Our target is a DUF5753 domain-containing protein from Streptomyces, and this sequence may represent just one domain of it: MAAAESRRAEQLQVLKEFVAKAQEAERVAYSRPDPWGDDENGWMTGAGPVMTTLWTASGNVMLLCDEALHEPVRLYGYALNQAVWRDIGDTEVNEHLETHKTAFMTAARKSLASG

The site is mostly helical, with hydrophobic side chains lying among polar and charged ones. We begin with this 94-residue minibinder, which meets the site mainly through helix 2: SLAEYLKKNGKTKRGLDYVISSLDMALLQLELDFRKDPEIGKKTKELVEELEKVKKEKNKKETAKRLMKIIEKAKELAKKVKNKKLYAYFFGIN

A model of the two together, with the target as the first chain:
Amino acid sequence: MAAAESRRAEQLQVLKEFVAKAQEAERVAYSRPDPWGDDENGWMTGAGPVMTTLWTASGNVMLLCDEALHEPVRLYGYALNQAVWRDIGDTEVNEHLETHKTAFMTAARKSLASG
Amino acid sequence: SLAEYLKKNGKTKRGLDYVISSLDMALLQLELDFRKDPEIGKKTKELVEELEKVKKEKNKKETAKRLMKIIEKAKELAKKVKNKKLYAYFFGIN
């Protein structure tokens, strides 16, 4: 009883941390210079730690959360990485992220309901 | 805070899109935090549904107005969470 409740609480906390880190990556992607201007290197230095903490949160999802979350988390993380580093051409950030974010949100809500 | 951001940036599609995207995440966090609270959970679900309707709104001024209402209501729910750290960016609360 207590062990199962503790494991579920840990899974939910891990999911919440991923949500928080994904939001930080979105903020970075939405707020980066476009066009770059003179501060590309400063931006890249600030963006690196954000992506590192996202990968850590992603890894914890793979380790502790339902398998149904694994691919949506992985694909959304890849899309965030592309948006942060401007590897999206002329596509708007929201357009690039939409499919993967929707899939993640759907999987997260489904995980929330299975309890 | 999202309210301050919306006031500054709510006249552009990009600004509105960012606020919508941020509220998607904030409301998911509230759903997770209140998963076992039927009363607050219902209020959170109502905000999720309202946000989905706002995504279909074509008038930017009306979109911004409706987003501001969602932000303020979500902020009131976020004040009820034990650990507000994950909501500080969205709502400026401690």

All structures and binding effects here come from computation, not experiment.

Our first mutant combines Leu32Ile and Arg35Asp, and the prediction is a large improvement. On binder helix 2, Ile32 keeps leucine's contacts with target Leu15, Lys16 and Leu112 and adds Leu12, so its branching may fit this patch better. In the following loop, Asp35 trades contact with target Leu12 and Leu112 for a salt bridge to Arg8. We cannot separate the effects, and both changes enter the baseline, the best design so far, on which each new mutant is built.

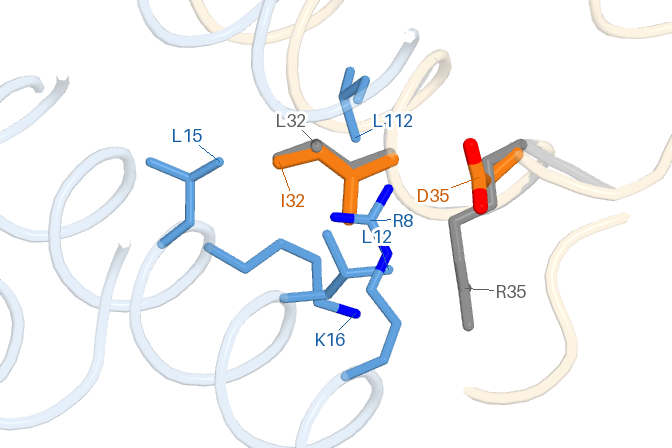
Leu32Ile and Arg35Asp near target Arg8, Leu12 and Leu112, with old side chains gray, new ones orange and target residues blue. Here and below, any dashes link polar atoms that lie close in one sampled model; some don't hold up in repeat predictions, and the text doesn't count them.

Ser22Gln, Ile32Asn and Val48Trp yield a binder predicted to grip far less firmly than the baseline. Binder Gln22 adds a hydrogen bond to target Glu26, and Trp48, on binder helix 3, still meets target Arg109. But binder Asn32 loses target Leu15 and Lys16, and burying its polar amide among leucines is probably costly.

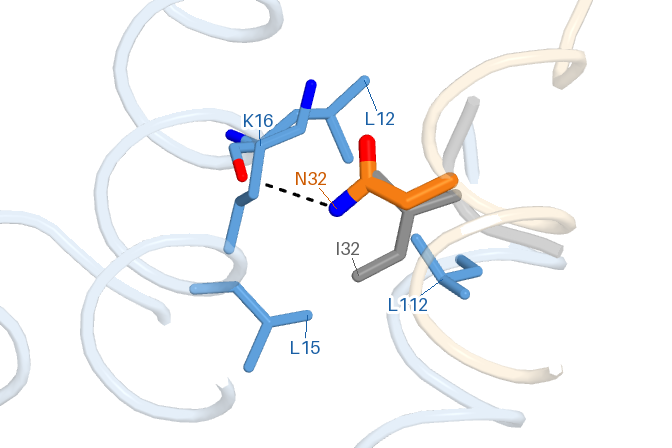
Ile32Asn beside target Leu12, Leu15, Lys16 and Leu112.

Against the target, the Leu28Tyr and Ile32Val mutant is modelled to perform far worse than the baseline. Binder Leu28 normally nestles against target Val19, Phe104, Met105 and Ala108. Tyrosine might bury a hydroxyl there while valine underfills the neighboring patch, but the mutant cannot be placed reliably.

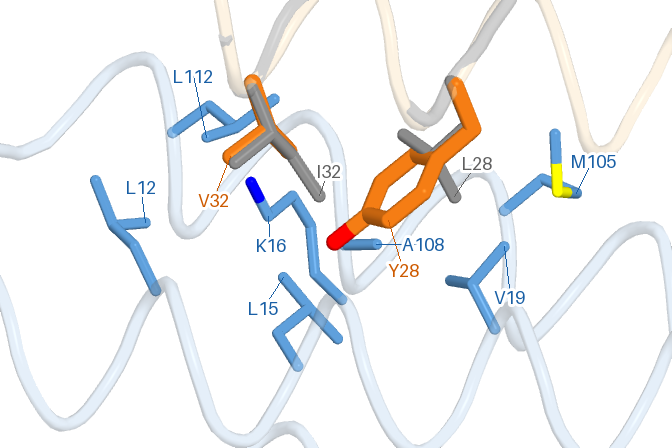
Leu28Tyr and Ile32Val overlaid on the baseline pose, near target Val19, Met105 and Leu112.

For Tyr18Trp, Asp24Ser and Ile32Leu, the computed verdict is a large setback. Binder Trp18 stays against target Arg27 and Tyr30 but lacks tyrosine's hydrogen bond to Gln23. The binder's smaller Ser24 only grazes target Lys101, and its Leu32 gives up target Leu12. Any of these losses could contribute.

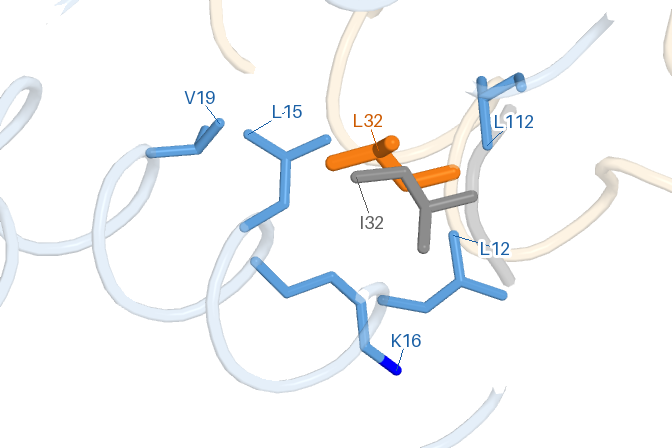
Ile32Leu among target Leu12, Leu15, Lys16 and Leu112.

With Ser22His, Asp24Asn and Leu28Glu, we expect a much weaker grip. In the baseline, binder Ser22 hydrogen-bonds to target Gln23, and Asp24 rests against target Lys101. No dependable arrangement emerges for the mutant, though a charge facing target Phe104 and Met105 is a plausible liability.

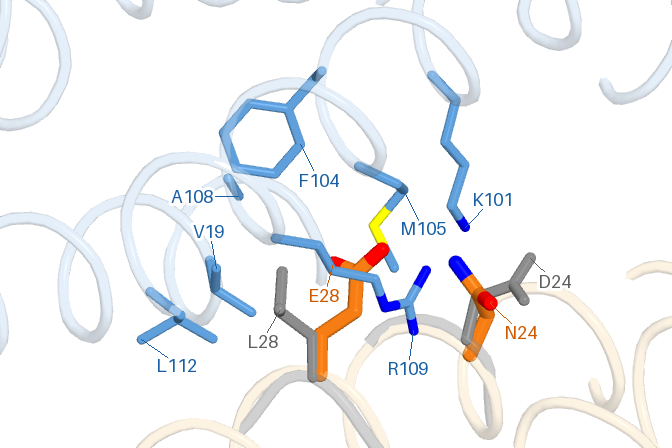
Leu28Glu and Asp24Asn overlaid on the baseline pose, near target Lys101, Phe104 and Met105.

The Ser21Glu, Glu31Leu and Ile32Val mutant fares far worse in the prediction. In the baseline, binder Ser21 hydrogen-bonds to target Glu26 and Lys101, and binder Glu31 pairs with target Arg109. The new geometry is uncertain, but glutamate could repel target Glu26, and leucine cannot make a salt bridge.

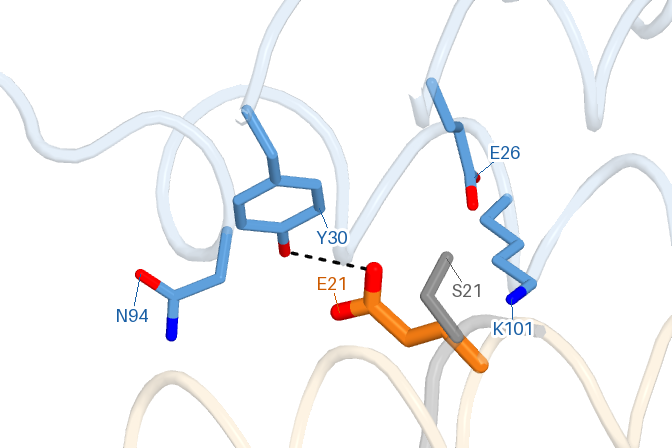
Ser21Glu with target Glu26, Tyr30, Asn94 and Lys101.

Ile32Arg with Val48Phe amounts to a large predicted setback. Binder Val48 normally touches target Arg109, and we have no trustworthy picture of the replacements. One likely difficulty is that arginine brings a positive charge to the target's leucine patch, beside its Lys16.

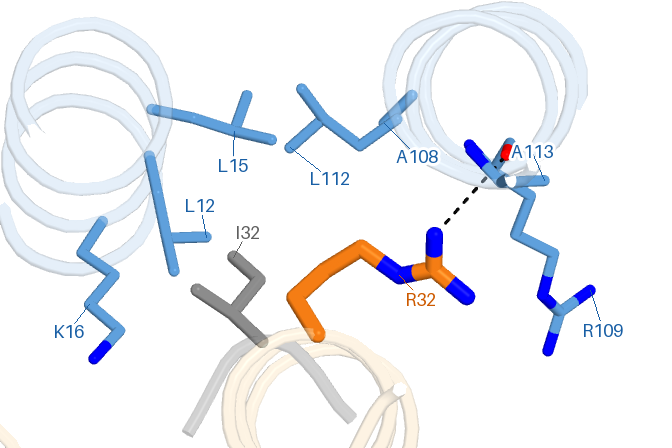
Ile32Arg near target Leu12, Leu15, Lys16 and Leu112.

Glu31Tyr and Lys36Gln give a binder modelled to hold far less firmly. Binder Tyr31 leans on target Leu112, abandoning the salt bridge to Arg109. Binder loop position 36 goes from no steady contact to merely brushing target Arg8, so the lost charge pair seems the likelier cause.

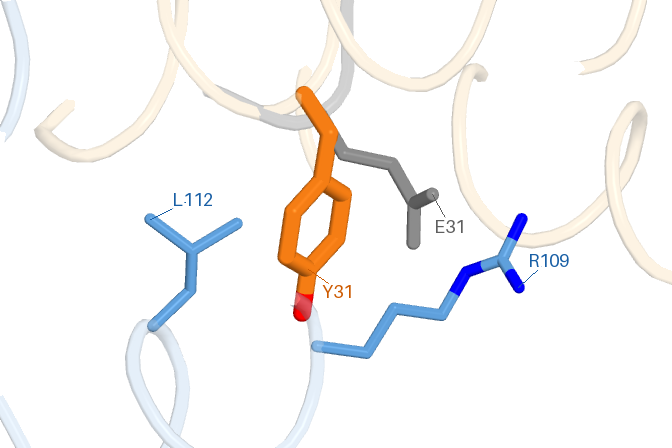
Glu31Tyr beside target Arg109 and Leu112.

Leu28Gly with Glu31Met is computed to perform far below the baseline. How this mutant sits is unresolved, so we can only reason from chemistry. Glycine leaves no side chain to cover target Phe104, Met105 and Ala108 and tends to loosen a helix, while methionine offers no charge for target Arg109.

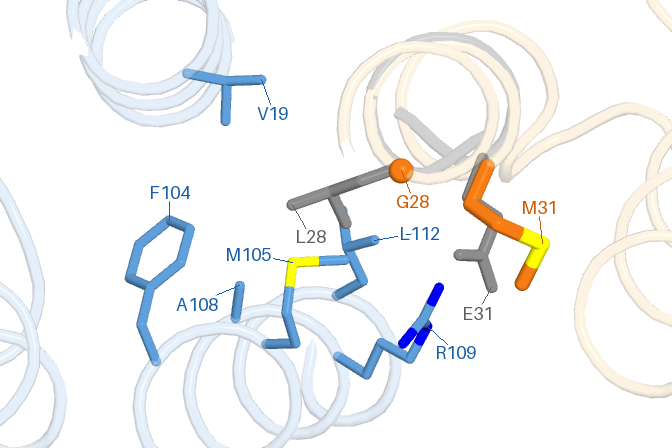
Leu28Gly and Glu31Met overlaid on the baseline pose, near target Phe104, Met105, Ala108 and Arg109.

Next comes Arg14Lys with Ile32Leu, a large setback in the modelling. Binder Lys14 still touches target Tyr30 but loses arginine's hydrogen bonds to the target backbone at Tyr30 and Arg32. Binder Leu32 again lets go of target Leu12. Both changes look conservative, which suggests that side-chain shape matters as well as chemical class.

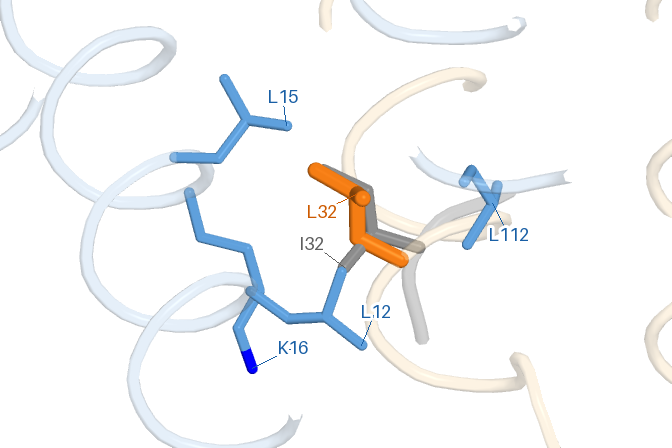
Ile32Leu facing target Leu12, Leu15, Lys16 and Leu112.

Asp17Leu and Tyr18Trp produce a binder with a much looser predicted grip. Binder Leu17 touches target Asn94 as aspartate does, but offers that polar neighbor a purely hydrophobic surface. Binder Trp18 once more keeps target Arg27 and Tyr30 while missing the hydrogen bond to Gln23, and its larger ring may fit less comfortably.

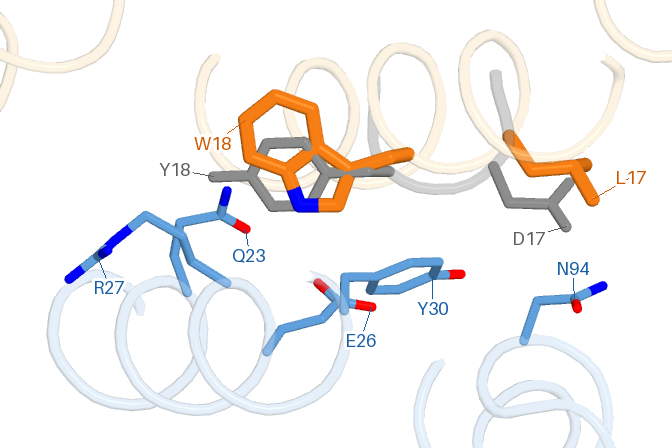
Tyr18Trp and Asp17Leu near target Gln23, Arg27, Tyr30 and Asn94.

The Lys13Ile and Lys36Glu mutant is expected to do far worse than the baseline. Binder position 13 loses only a faint touch on target Asn94, and position 36 has no lasting contact before or after. Binder Asp24 shifts from target Lys101 to Met105, but the contacts do not explain so large a drop.

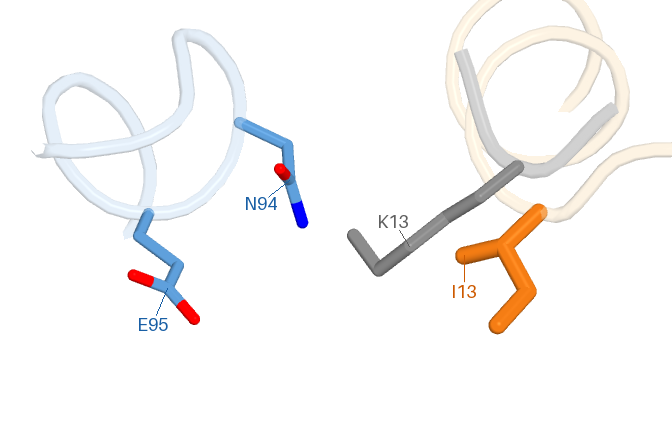
Lys13Ile near target Asn94 and Glu95.

For Tyr18Glu and Asp33Tyr, the prediction is a major setback. Binder Glu18 keeps target Tyr30 but loses Arg27 and the hydrogen bond to Gln23. Binder Tyr33 forfeits the salt bridge to target Lys16 and finds no replacement. Both ends of the helix probably lose some purchase.

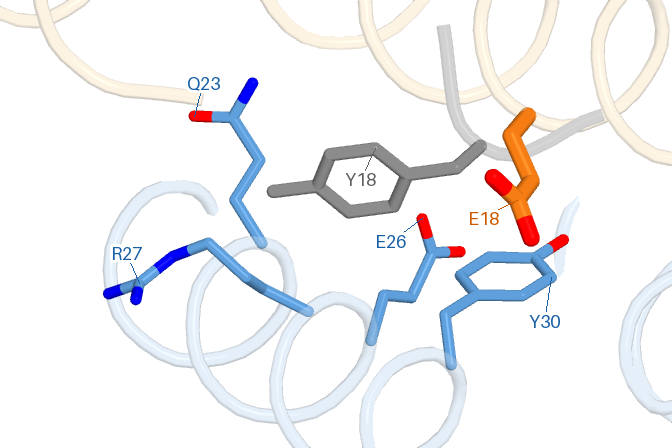
Tyr18Glu beside target Gln23, Glu26, Arg27 and Tyr30.

Gln29Leu and Asp35Arg yield a binder predicted to grip far more firmly than the baseline. Binder Leu29 keeps target Val19 and adds Lys16, plausibly extending the hydrophobic face along that lysine's carbon chain. Binder Arg35, our starting residue, surrenders the salt bridge to target Arg8 and lies against Leu12 and Leu112 again. That hints that aspartate was not behind the first gain, although no mutant isolates it. Both changes go into the baseline.

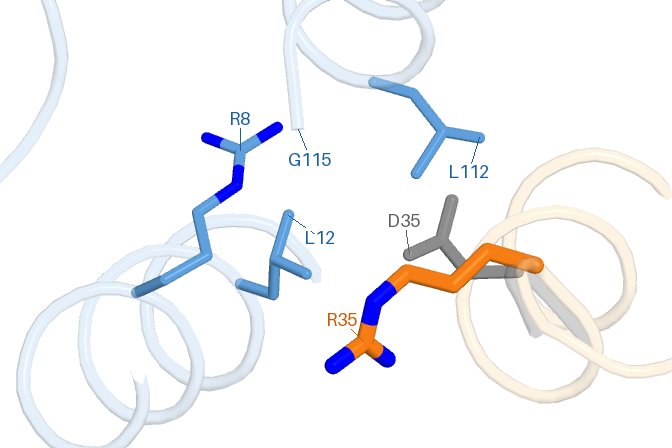
Asp35Arg with target Arg8, Leu12 and Leu112.

Against this new baseline, Lys13Tyr with Asp33Lys performs far worse in the computation. Binder Tyr13 finds no steady partner. Binder Lys33 loses the salt bridge to target Lys16 and may repel it, and Leu86, on binder helix 5, loses touch with that same lysine.

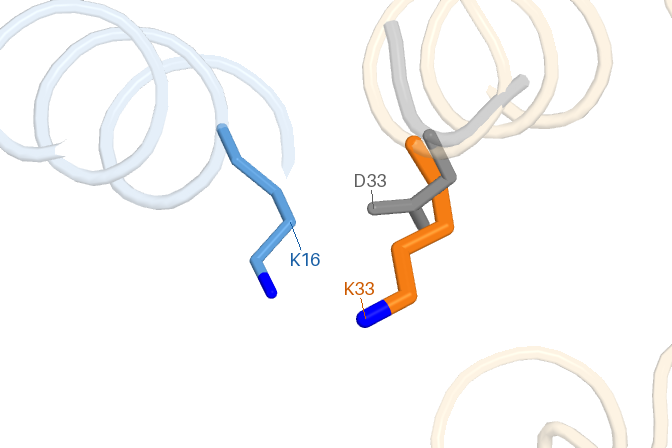
Asp33Lys near target Lys16.

Asp24Phe and Glu31Trp add up to a large modelled setback. For all its bulk, binder Phe24 only skims target Met105. Binder Trp31 rests on target Arg109 but cannot pair with its charge. A new salt bridge from binder Lys55 to target Glu98 apparently does not compensate.

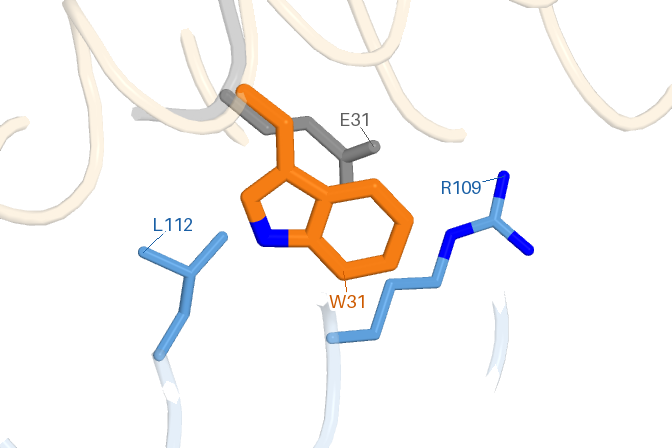
Glu31Trp beside target Arg109 and Leu112.

With Asp17Gln, Tyr18Asn and Leu29Phe, the expected hold is much weaker. Binder Gln17 preserves a hydrogen bond to target Asn94, while binder Asn18 exchanges ring packing against target Arg27 and Tyr30 for a hydrogen bond to Tyr30. Binder Phe29 keeps leucine's partners, but nearby Leu28 loses target Phe104 and Ile32 loses target Leu15, so the helix may sit less snugly.

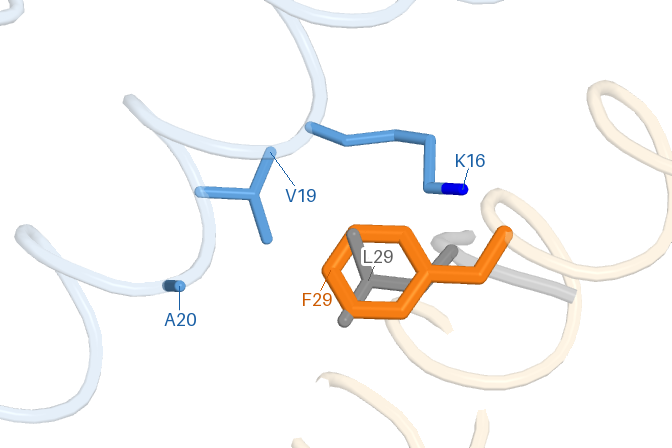
Leu29Phe near target Lys16, Val19 and Ala20.

The Asp24Glu, Met25Asn and Tyr89Pro mutant is predicted to perform better than the baseline. Binder Glu24, one carbon longer than aspartate, forms a salt bridge with target Lys101. Binder Asn25 gives up target Tyr76, keeps Val19 and hydrogen-bonds to Gln23, Glu26 and Lys101, so an amide seems to suit this polar cluster. On binder helix 5, Pro89 drops tyrosine's contacts with target Gln23 and Arg27. We cannot divide the credit, and all three changes are carried forward.

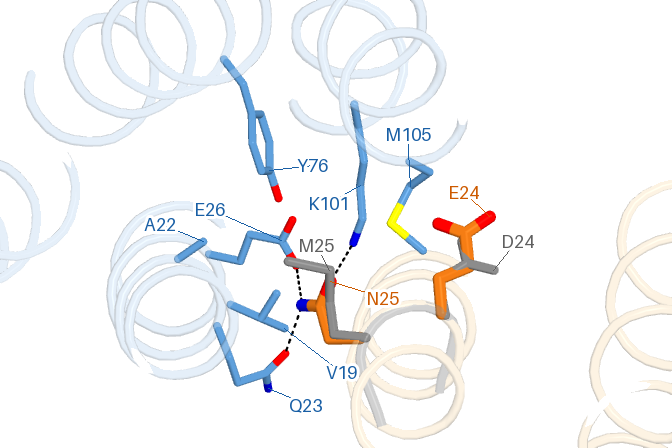
Met25Asn and Asp24Glu among target Val19, Gln23, Glu26, Tyr76 and Lys101.

For Ala3Phe, Tyr18Phe and Leu28Phe, the computed result is roughly neutral. Position 3, on binder helix 1, stays out of the interface. Binder Phe18 loses the hydrogen bond to target Gln23 but lies against Glu26, Arg27 and Tyr30, suggesting that the ring matters more than the hydroxyl. Binder Phe28 loses target Phe104 while gaining Leu15, Val19 and Arg109. Gains and losses may cancel, and the baseline stays as it is.

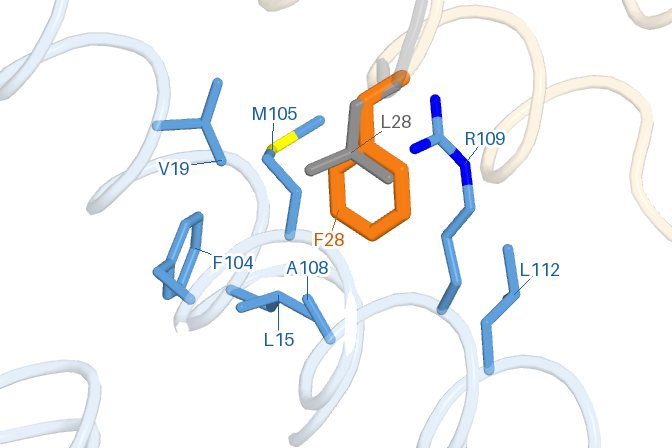
Leu28Phe among target Leu15, Val19, Phe104, Met105, Ala108 and Arg109.

Our best design therefore carries Asp24Glu, Met25Asn, Gln29Leu, Leu32Ile and Tyr89Pro. It is predicted to bind far better than the start, with a confidently modelled interface, and this is its sequence: SLAEYLKKNGKTKRGLDYVISSLENALLLLEIDFRKDPEIGKKTKELVEELEKVKKEKNKKETAKRLMKIIEKAKELAKKVKNKKLYAPFFGIN

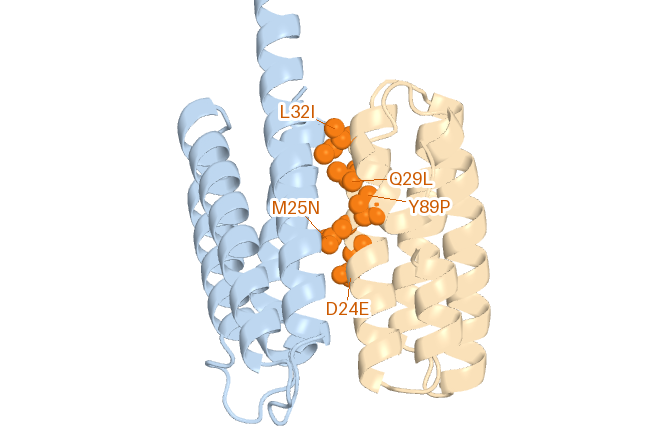
The final complex, with the target pale blue, the binder pale orange and side chains that differ from the start as orange spheres.

So what does this target want? Since the changes always come in groups, our reading of each position is an inference. The predictions favor a binder helix 2 with a hydrophobic end, where Leu28 covers target Phe104, Met105 and Ala108, Leu29 meets target Lys16 and Val19, and Ile32 reaches target Leu12, Leu15 and Leu112. In the middle, they favor small polar side chains, binder Ser21 and Asn25, bonding to target Glu26 and Lys101. Binder position 18 appears to need a single aromatic ring against target Arg27 and Tyr30. Along the edges, acids at binder positions 24, 31 and 33 answer target Lys101, Arg109 and Lys16, respectively.

The same predictions advise against charged, polar or very small side chains at binder positions 28 and 32, where even leucine or valine in place of Ile32 accompanies large losses. They also discourage tryptophan or a ringless side chain at position 18, and giving up the acids at 31 and 33.